Mutations in a minibinder designed against Fretibacterium YqeC

The target was the putative selenium-dependent hydroxylase accessory protein YqeC from Fretibacterium, possibly a single domain of it: MGGIGMMSTLQGPEAFFAPFGLGGRELVSLVGGGGKTTLLRTLGQVLARRGTVLLTTTTKMAAGDGPLLLTGEEPAAEGVERIRRALRSQSPLTTAQRHVRDGNREKLEGLLPGAVDRLWEAGAADFVVCEADGARHKPLKAWADWEPPIPGRTTVLCAVLGADRLDEPLTEAHVHRMDRMTEDFGFRPGDPLTPERLAALLESPRGYLKNAPPTPNARRFLLMNRSDLLPAPRAEALARDFLPRLTRALRSWDLLILGSLHALRHDAVLRPERTR

The starting design was a 72-residue minibinder: MSEEEREEVKKILKKAKKIERKLDKIKAKLYKLSEKVRDDYELYKEVEEAIWKVRNIIDDIEDVIEILEKML

Backbone model:
């Protein structure tokens, strides 16, 4: 993307993702809470203009309305060929192991991280977007021992959280696995999510860096989503004070966006100096 | 709900969370096993099935935890 003027003339979903600077082949893994499924679908539409796109999950994911291919009991090699064949006319294509019922909702049981890696390595699609974490519909979370199940070949790790929770009290209602947050970080219910506490989560191998790809070349993005829920004075205060303090504390992240997938809007775009 | 009943719910909740923690560790070990057996397709599929069965147990215990938390 050229200078600022070119970015400001782009419209819609393409403009929202322009700061990601995605290349011609990417495996994008989504972690955290506060809009991952919307991100997966919206990014998939954008990338489909540029190449074949496989959408998948390593957890349970809501079934969408788009094309779906279930891998089921098929051998891995035959699954790759079926996916390639389907992608000739159906992109983005969602793939998962099987349908399951989760309460009153129909969901997809995903693939293991190693299976996503094999599809990637076999060149099944130009782009893979993977919902690699569950948050039980909460905008913030901590992680269980098995979470997040991130594919090892991930080239972009995108963490999502709800911007409406920045500088607000941590609560059981807003934090999936609040007990783990207390245990691993010492943060208690009622404590505000300050820039320093968020930086501790973002820089920790028990937080947002947990199970991150071992190679240093994977880029790491944070989307502070749902900024449309913020009154304008709050968004301005976050951009003026919260975000500069956060950015100064980060060493492991390439891009921070305060914005809204719903509104397709950036309220702030920041690029920390990554040294790790 | 009486204070005594509230304390009983807290005790049950603590036990449910301990069970969840053990299940979390089992699932983590199963993921590691799946990588060790990645080249044995039949065994890999059995491990994958175990992973999903454990995940369903985790989902159910988390539902129990949520019910108990709402009572407090």
């Amino acid at each position: 993307m050229g200078g600022i003027g070119m970015m400001s003339t782009l419209q819609g979903p393409e403009a929202f993702f322009a700061p990601f600077g995605l290349g011609g082949r990417e495996l994008v893994s989504l972690v955290g809470g506060g809009g991952k499924t919307t991100l997966l679908r919206t990014l998939g539409q954008v990338l489909a203009r540029r190449g074949t796109v496989l959408l998948t999950t390593t957890t349970k994911m809501a079934a969408g309305d788009g094309p779906l291919l279930l891998t089921g009991e098929e051998p891995a090699a035959e699954g790759v060929e079926r996916i390639r064949r389907a992608l000739r006319s159906q992109s983005p294509l969602t793939t998962a192991q099987r349908h399951v019922r989760d309460g009153n909702r129909e969901k997809l049981e995903g693939l293991l991280p190693g299976a996503v890696d094999r599809l990637w390595e076999a060149g099944a699609a130009d782009f893979v977007v993977c919902e690699a974490d569950g948050a039980r519909h909460k905008p913030l979370k901590a992680w269980a021992d098995w979470e997040p199940p991130i594919p090892g070949r991930t080239t972009v790790l995108c963490a999502v959280l709800g911007a409406d929770r920045l500088d607000e009290p941590l609560t059981e209602a807003h934090v999936h696995r609040m007990d783990r947050m207390t245990e691993d970080f010492g943060f208690r219910p009622g404590d505000p999510l300050t820039p320093e506490r968020l930086a501790a989560l973002l820089e920790s191998p028990r937080g947002y860096l947990k199970n991150a790809p071992p190679t240093p070349n994977a880029r790491r993005f944070l989307l502070m989503n749902r900024s449309d829920l913020l009154p304008a004075p709050r968004a301005e205060a976050l951009a003026r004070d919260f975000l500069p303090r956060l950015t100064r504390a980060l060493r492991s992240w390439d891009l921070l966006i305060l914005g809204s997938l719903h509104a397709l809007r950036h309220d702030a775009v920041l690029r920390p100096e990554r040294t790790r | 709900m009486s204070e005594e009943e509230r304390e009983e719910v807290k005790k049950i909740l603590k036990k449910a969370k301990k069970i969840e923690r053990k299940l979390d560790k089992i699932k983590a070990k199963l993921y590691k096993l799946s990588e060790k057996v990645r080249d044995d397709y039949e065994l890999y599929k059995e491990v994958e099935e175990a992973i999903w069965k454990v995940r369903n147990i985790i989902d159910d215990i988390e539902d129990v935890i949520e019910i108990l938390e709402k009572m407090l």

Two binder helices lay across a site made largely of loops. The target's W146 and L112 offered nonpolar surface, while its K60, R136, R177, R180, D179 and E183 offered charges. Nothing here was measured; every structure and outcome is a computed prediction. Each mutant was made from, and compared with, the best design so far, called the working design.

Mutant 1. R21W, W52I, R55Q and D63Q came out behind in the prediction. On helix 1, W21 still lay against the target's D179 and E183 but could not form arginine's salt bridges with them. On helix 2, the smaller I52 lost the tryptophan's broad packing and its hydrogen bond to target Q97. Q55 only grazed target K60 and W146, and Q63 gave up a salt bridge to target R136. Any of these losses could have contributed.

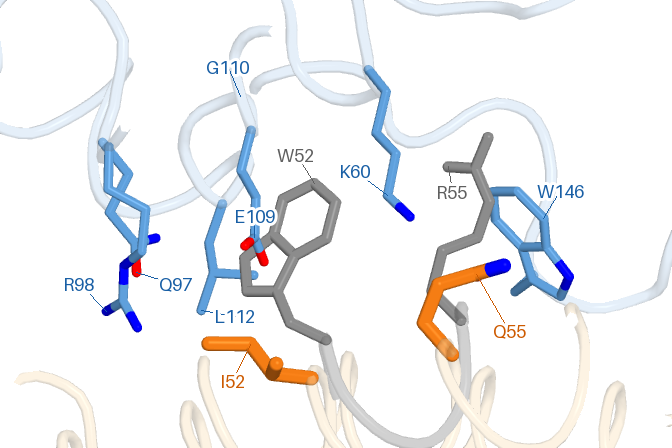
W52I and R55Q near target K60, Q97 and W146, with old side chains gray, new ones orange and target residues blue. Here and below, any dashes link polar atoms that lie close in one sampled model; a bond that most other predictions lack is treated as absent in the text.

Mutant 2. K11E left the prediction about level. Neither side chain made steady contact with the target from this spot on helix 1, which probably explains why reversing the charge mattered so little. It was not kept.

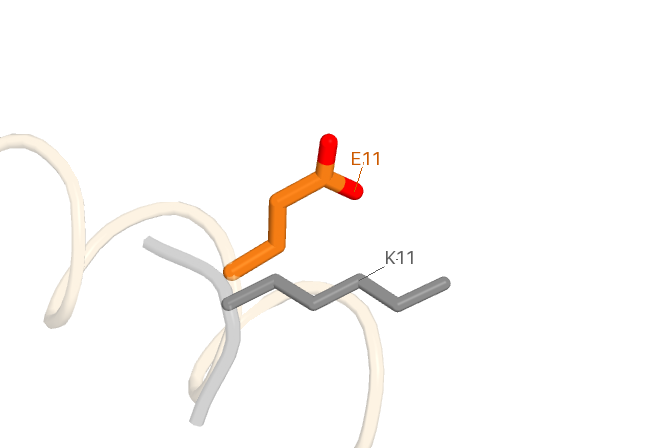
K11E, with no target residue near enough to draw.

Mutant 3. With Y41K, R55F, I58T and E62K, the design came out behind. E62 had paired with the target's R136 and R177, so lysine put a positive charge beside two others, a likely penalty. T58 lost isoleucine's packing on target W146, although F55 touched that ring, and K41 scarcely reached target P75.

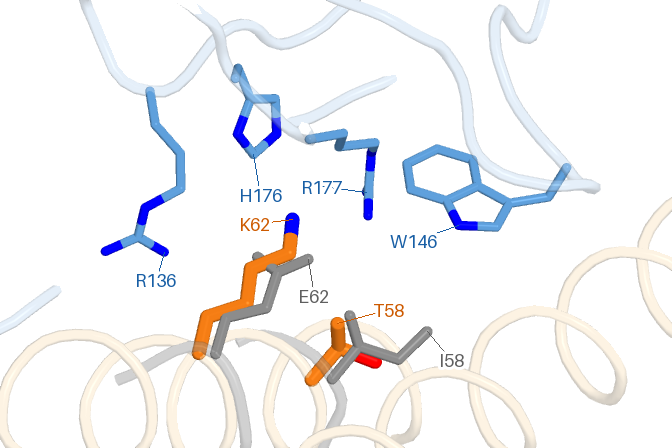
E62K and I58T with target R136, W146, H176 and R177.

Mutant 4. D24Y, R55F, E62H and E69W came out far behind, with no reliable placement on the target. In the working design, D24 on helix 1 hydrogen-bonded to target W146 and formed a salt bridge with target R180, while E62 paired with arginines. Removing both acids may have been costly, but there were no trustworthy new contacts to check.

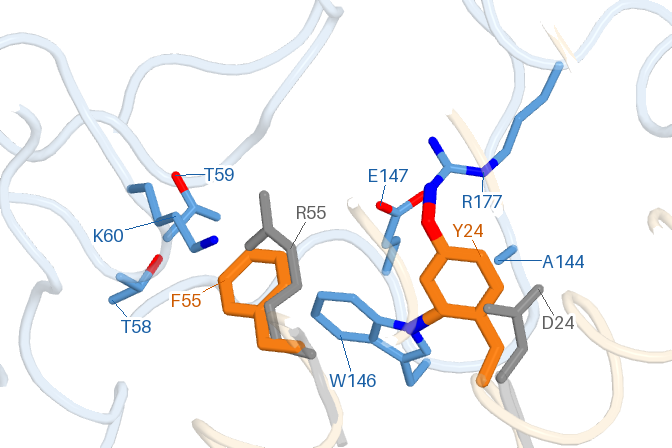
D24Y and R55F near target K60, A144, W146 and R177.

Mutant 5. The prediction put D24E with I58V far behind. One carbon longer, E24 paired with target R177 instead of R180, lost the hydrogen bond to target W146 and approached the like-charged target E147. One carbon shorter, V58 no longer held contact with that tryptophan, and binder K27 lost it too. Exact reach seemed to matter around this ring, even with charge preserved.

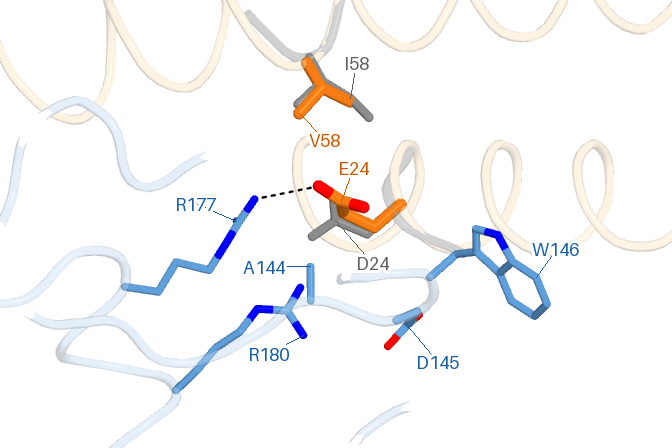
D24E and I58V around target W146, R177 and R180.

Mutant 6. W52Y, R55Q, N56D and E69W came out ahead and were carried into the working design. Y52 kept an aromatic ring against the target's Q97 and E109, reached its L112 and hydrogen-bonded to its G110 backbone. W69 packed on target E172, where glutamate had faced a like charge. These gains may have outweighed Q55's faint contact with target W146 and D56's trade of a hydrogen bond to target K60 for a place near the acidic target E109. No mutation could be credited alone.

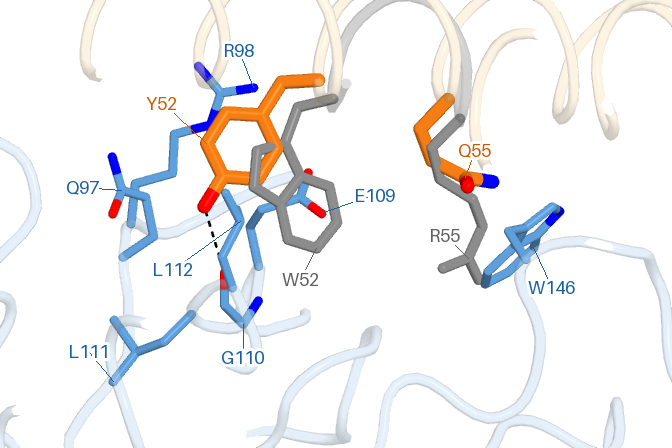
W52Y and R55Q near target Q97, E109, G110, L112 and W146.

Mutant 7. K27M alone came out ahead and was kept. Both side chains packed from helix 1 on target W146, but methionine is flexible like lysine without carrying a charge, and plausibly made a better cover for the ring. Binder Q55 also settled against that tryptophan, while binder Y31 lost a contact with target L112.

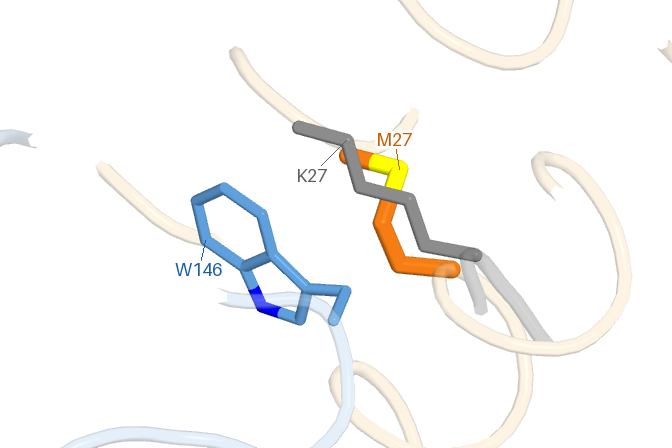
K27M beside target W146.

Mutant 8. A28F with Q55F made no real difference to the prediction, and neither was kept. F28 touched the same target residues as alanine had, D145 and W146, while F55 added packing on target T59 and K60. The extra aromatic surface brought no net gain, which the contacts did not explain.

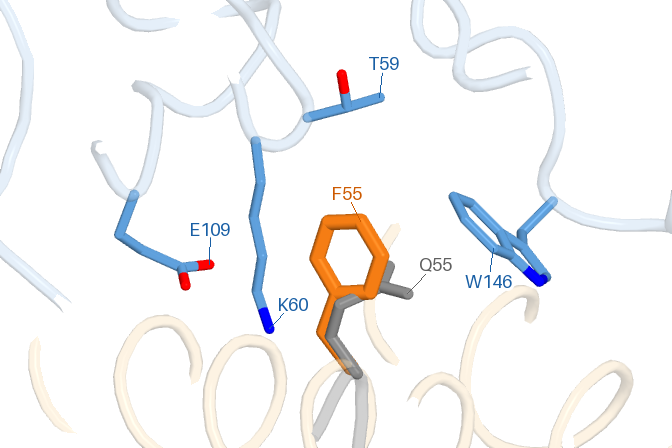
Q55F with target T59, K60, E109 and W146.

Mutant 9. Ahead in the prediction came K17L with E62D, and both joined the working design. On helix 1, L17 packed on target D179, which lysine had only brushed. The shorter D62 kept the salt bridge to target R177 and packed on target R136 without pairing with it. Binder E66 switched from target R136 to K138, and binder E48 gained a hydrogen bond to target Q97. Either the new packing or the rearranged polar contacts could have helped.

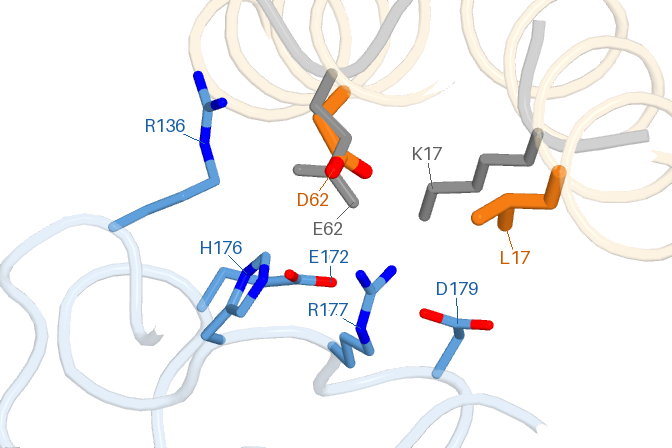
E62D and K17L near target R136, R177 and D179.

Mutant 10. Y41N and E48Q, both on helix 2, came out roughly even and were not retained. Y41 had by then only skimmed the target's E73, E74 and P75, so N41 had little to lose. Q48 gave up the hydrogen bond to target Q97 but still packed on target L112, suggesting that this bond was dispensable.

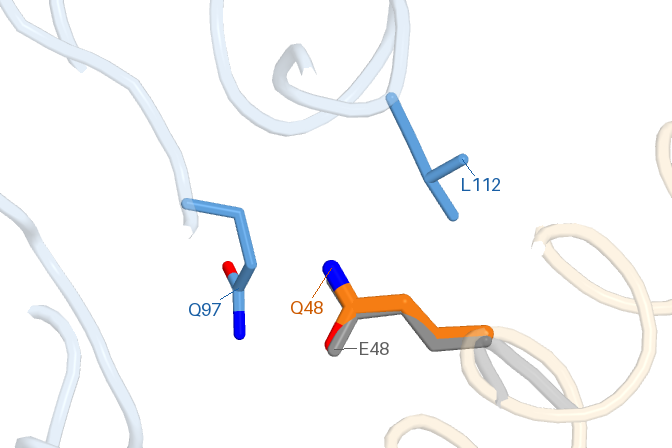
E48Q with target Q97 and L112.

Mutant 11. M27L, E35K, I51V and Y52S came out far behind, and no dependable complex was predicted. E35K reversed a charge that had paired with target R118. Serine lacked the ring and reach of Y52, valine shortened a contact with target L112, and leucine put a branched chain where methionine had met target W146. The damage could not be assigned among them.

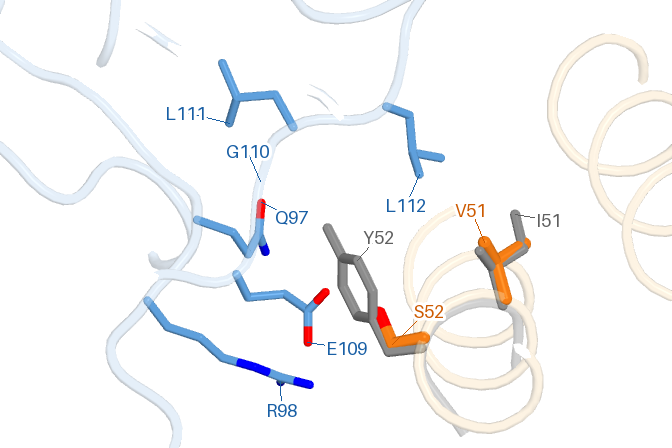
Y52S and I51V laid onto the earlier design's pose, near target Q97, E109, G110 and L112.

Mutant 12. A large step behind followed E20Q, E48F, D56Y and W69K. Q20 lost the salt bridge to target R177, and Y56 packed on target V100 in place of the salt bridge that D56 had by then formed with target K60. F48 packed on target Q97 and L112. K69 paired with target E172 and D179, but binder L17 lost its packing on the latter. The new contacts apparently did not repay the losses.

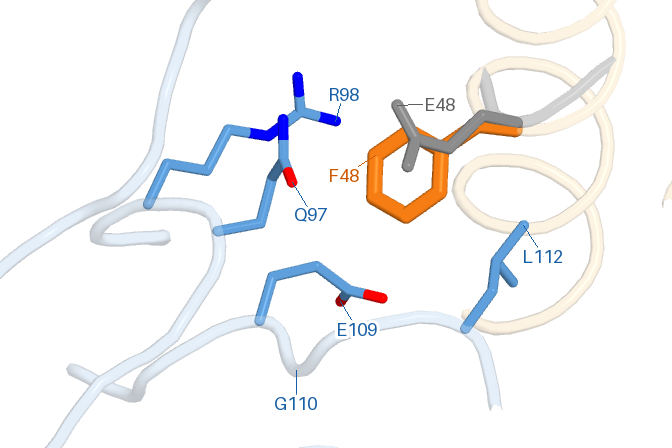
E48F near target Q97 and L112.

Mutant 13. R21M with Y31F came out behind. Methionine could not make arginine's salt bridges to target D179 and E183, and hardly touched the target. F31, lacking tyrosine's hydroxyl, kept target P113 and W146 but lost P149. Binder Q55 also slipped off target W146. The lost salt bridges were a plausible cause, consistent with mutant 1.

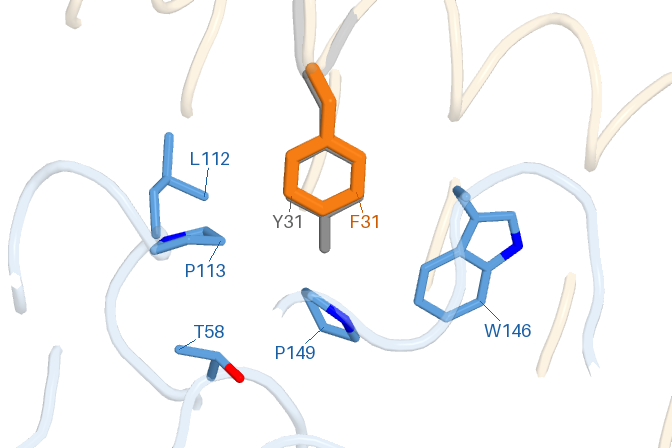
Y31F with target P113, W146 and P149.

Mutant 14. D24R and Y52H fell far behind in the prediction, leaving the binder's position uncertain. Arginine would bring a long, positive side chain to where aspartate had paired with target R180. Histidine's smaller ring might not reach the target G110 backbone as tyrosine had. Both explanations were inferred from the earlier pose.

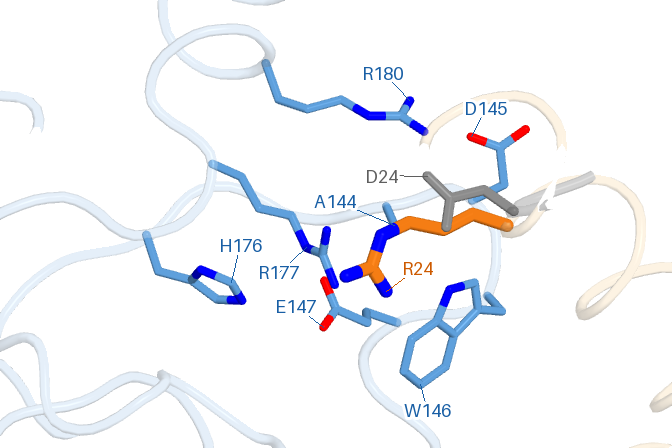
D24R laid onto the earlier design's pose, near target W146, R177 and R180.

Mutant 15. R21K, E35M, E48I and I58V also came out far behind, without a credible pose. K21 kept the charge but not the forked tip with which arginine had engaged target D179 and E183. M35 could not form a salt bridge with target R118, I48 could not hydrogen-bond to target Q97, and V58 repeated the shortening beside target W146. Their separate effects remained unknown.

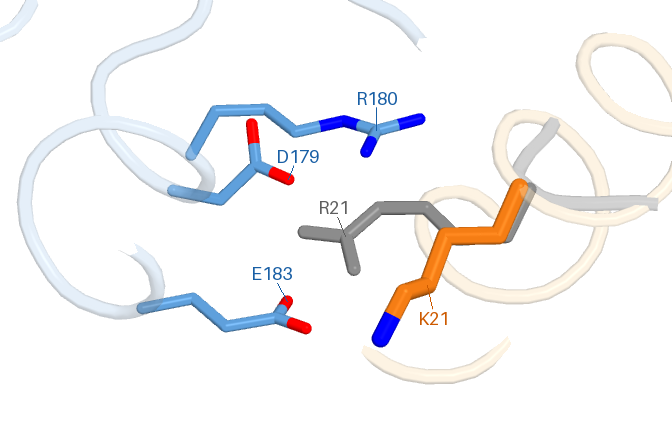
R21K laid onto the earlier design's pose, with target D179, R180 and E183.

Mutant 16. S34Q, R38E, K45E and E49A finished far behind in the prediction. On helix 2, E45 lost lysine's hydrogen bond to the target G72 backbone, A49 lost a salt bridge to target R98, and nearby Y44 stopped packing on target L112. Q34, like serine, only grazed that leucine. In the loop between the helices, E38 removed a like charge near target R118 but gained no steady contact. This side of the interface seemed to have loosened.

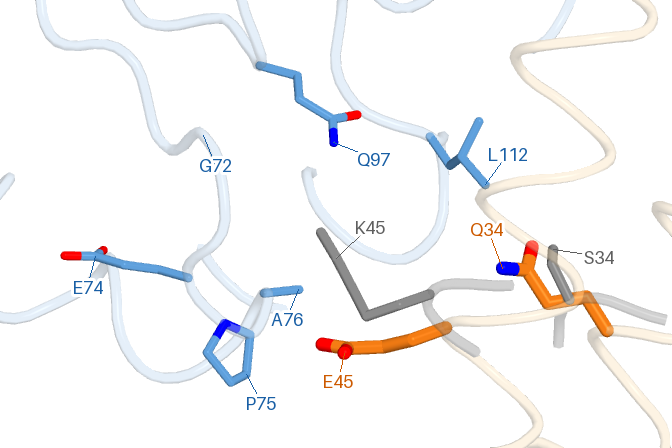
K45E and S34Q near target G72, E74, P75 and L112.

The best design overall was mutant 9, which carried K17L, K27M, W52Y, R55Q, N56D, E62D and E69W. It came out far ahead of the start, with a confidently predicted interface: MSEEEREEVKKILKKALKIERKLDKIMAKLYKLSEKVRDDYELYKEVEEAIYKVQDIIDDIDDVIEILWKML

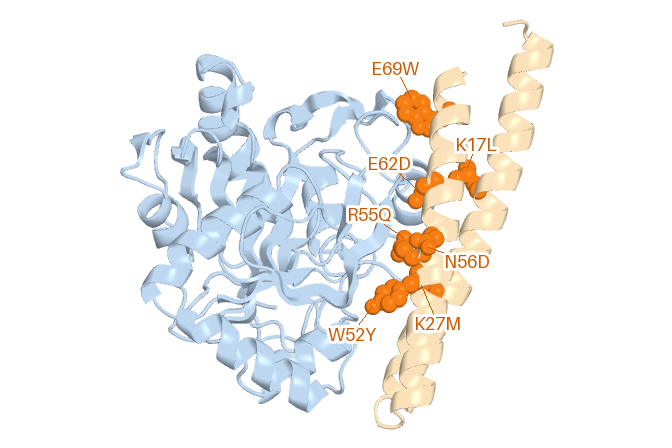
The final complex, with the target pale blue, the binder pale orange and side chains that differ from the start as orange spheres.

The predictions favored a binder that enclosed the target's W146, using D24 for a hydrogen bond and M27, Y31 and I58 for packing. Only methionine's benefit was isolated; the other preferences rested on combined mutations and modelled contacts. A large aromatic at binder position 52, tyrosine in the best design, suited the target surface around Q97 and G110, while binder Y44 and I51 covered target L112.

Around that core, the predictions favored matched charges: binder R21 facing target D179 and E183, and binder acids at 20 and 62 facing R177, at 24 facing R180, at 35 facing R118 and at 49 facing R98. Binder K45 supplied a backbone hydrogen bond, and L17 and W69 added packing at the edge. Position 11 tolerated a charge reversal, and 55 accepted glutamine or phenylalanine. The changes to avoid, judging by the mutants that came out behind, were replacing D24 or R21 even with a similar residue, shrinking I58, putting a small side chain at 52, and turning positive charges toward the target's arginines.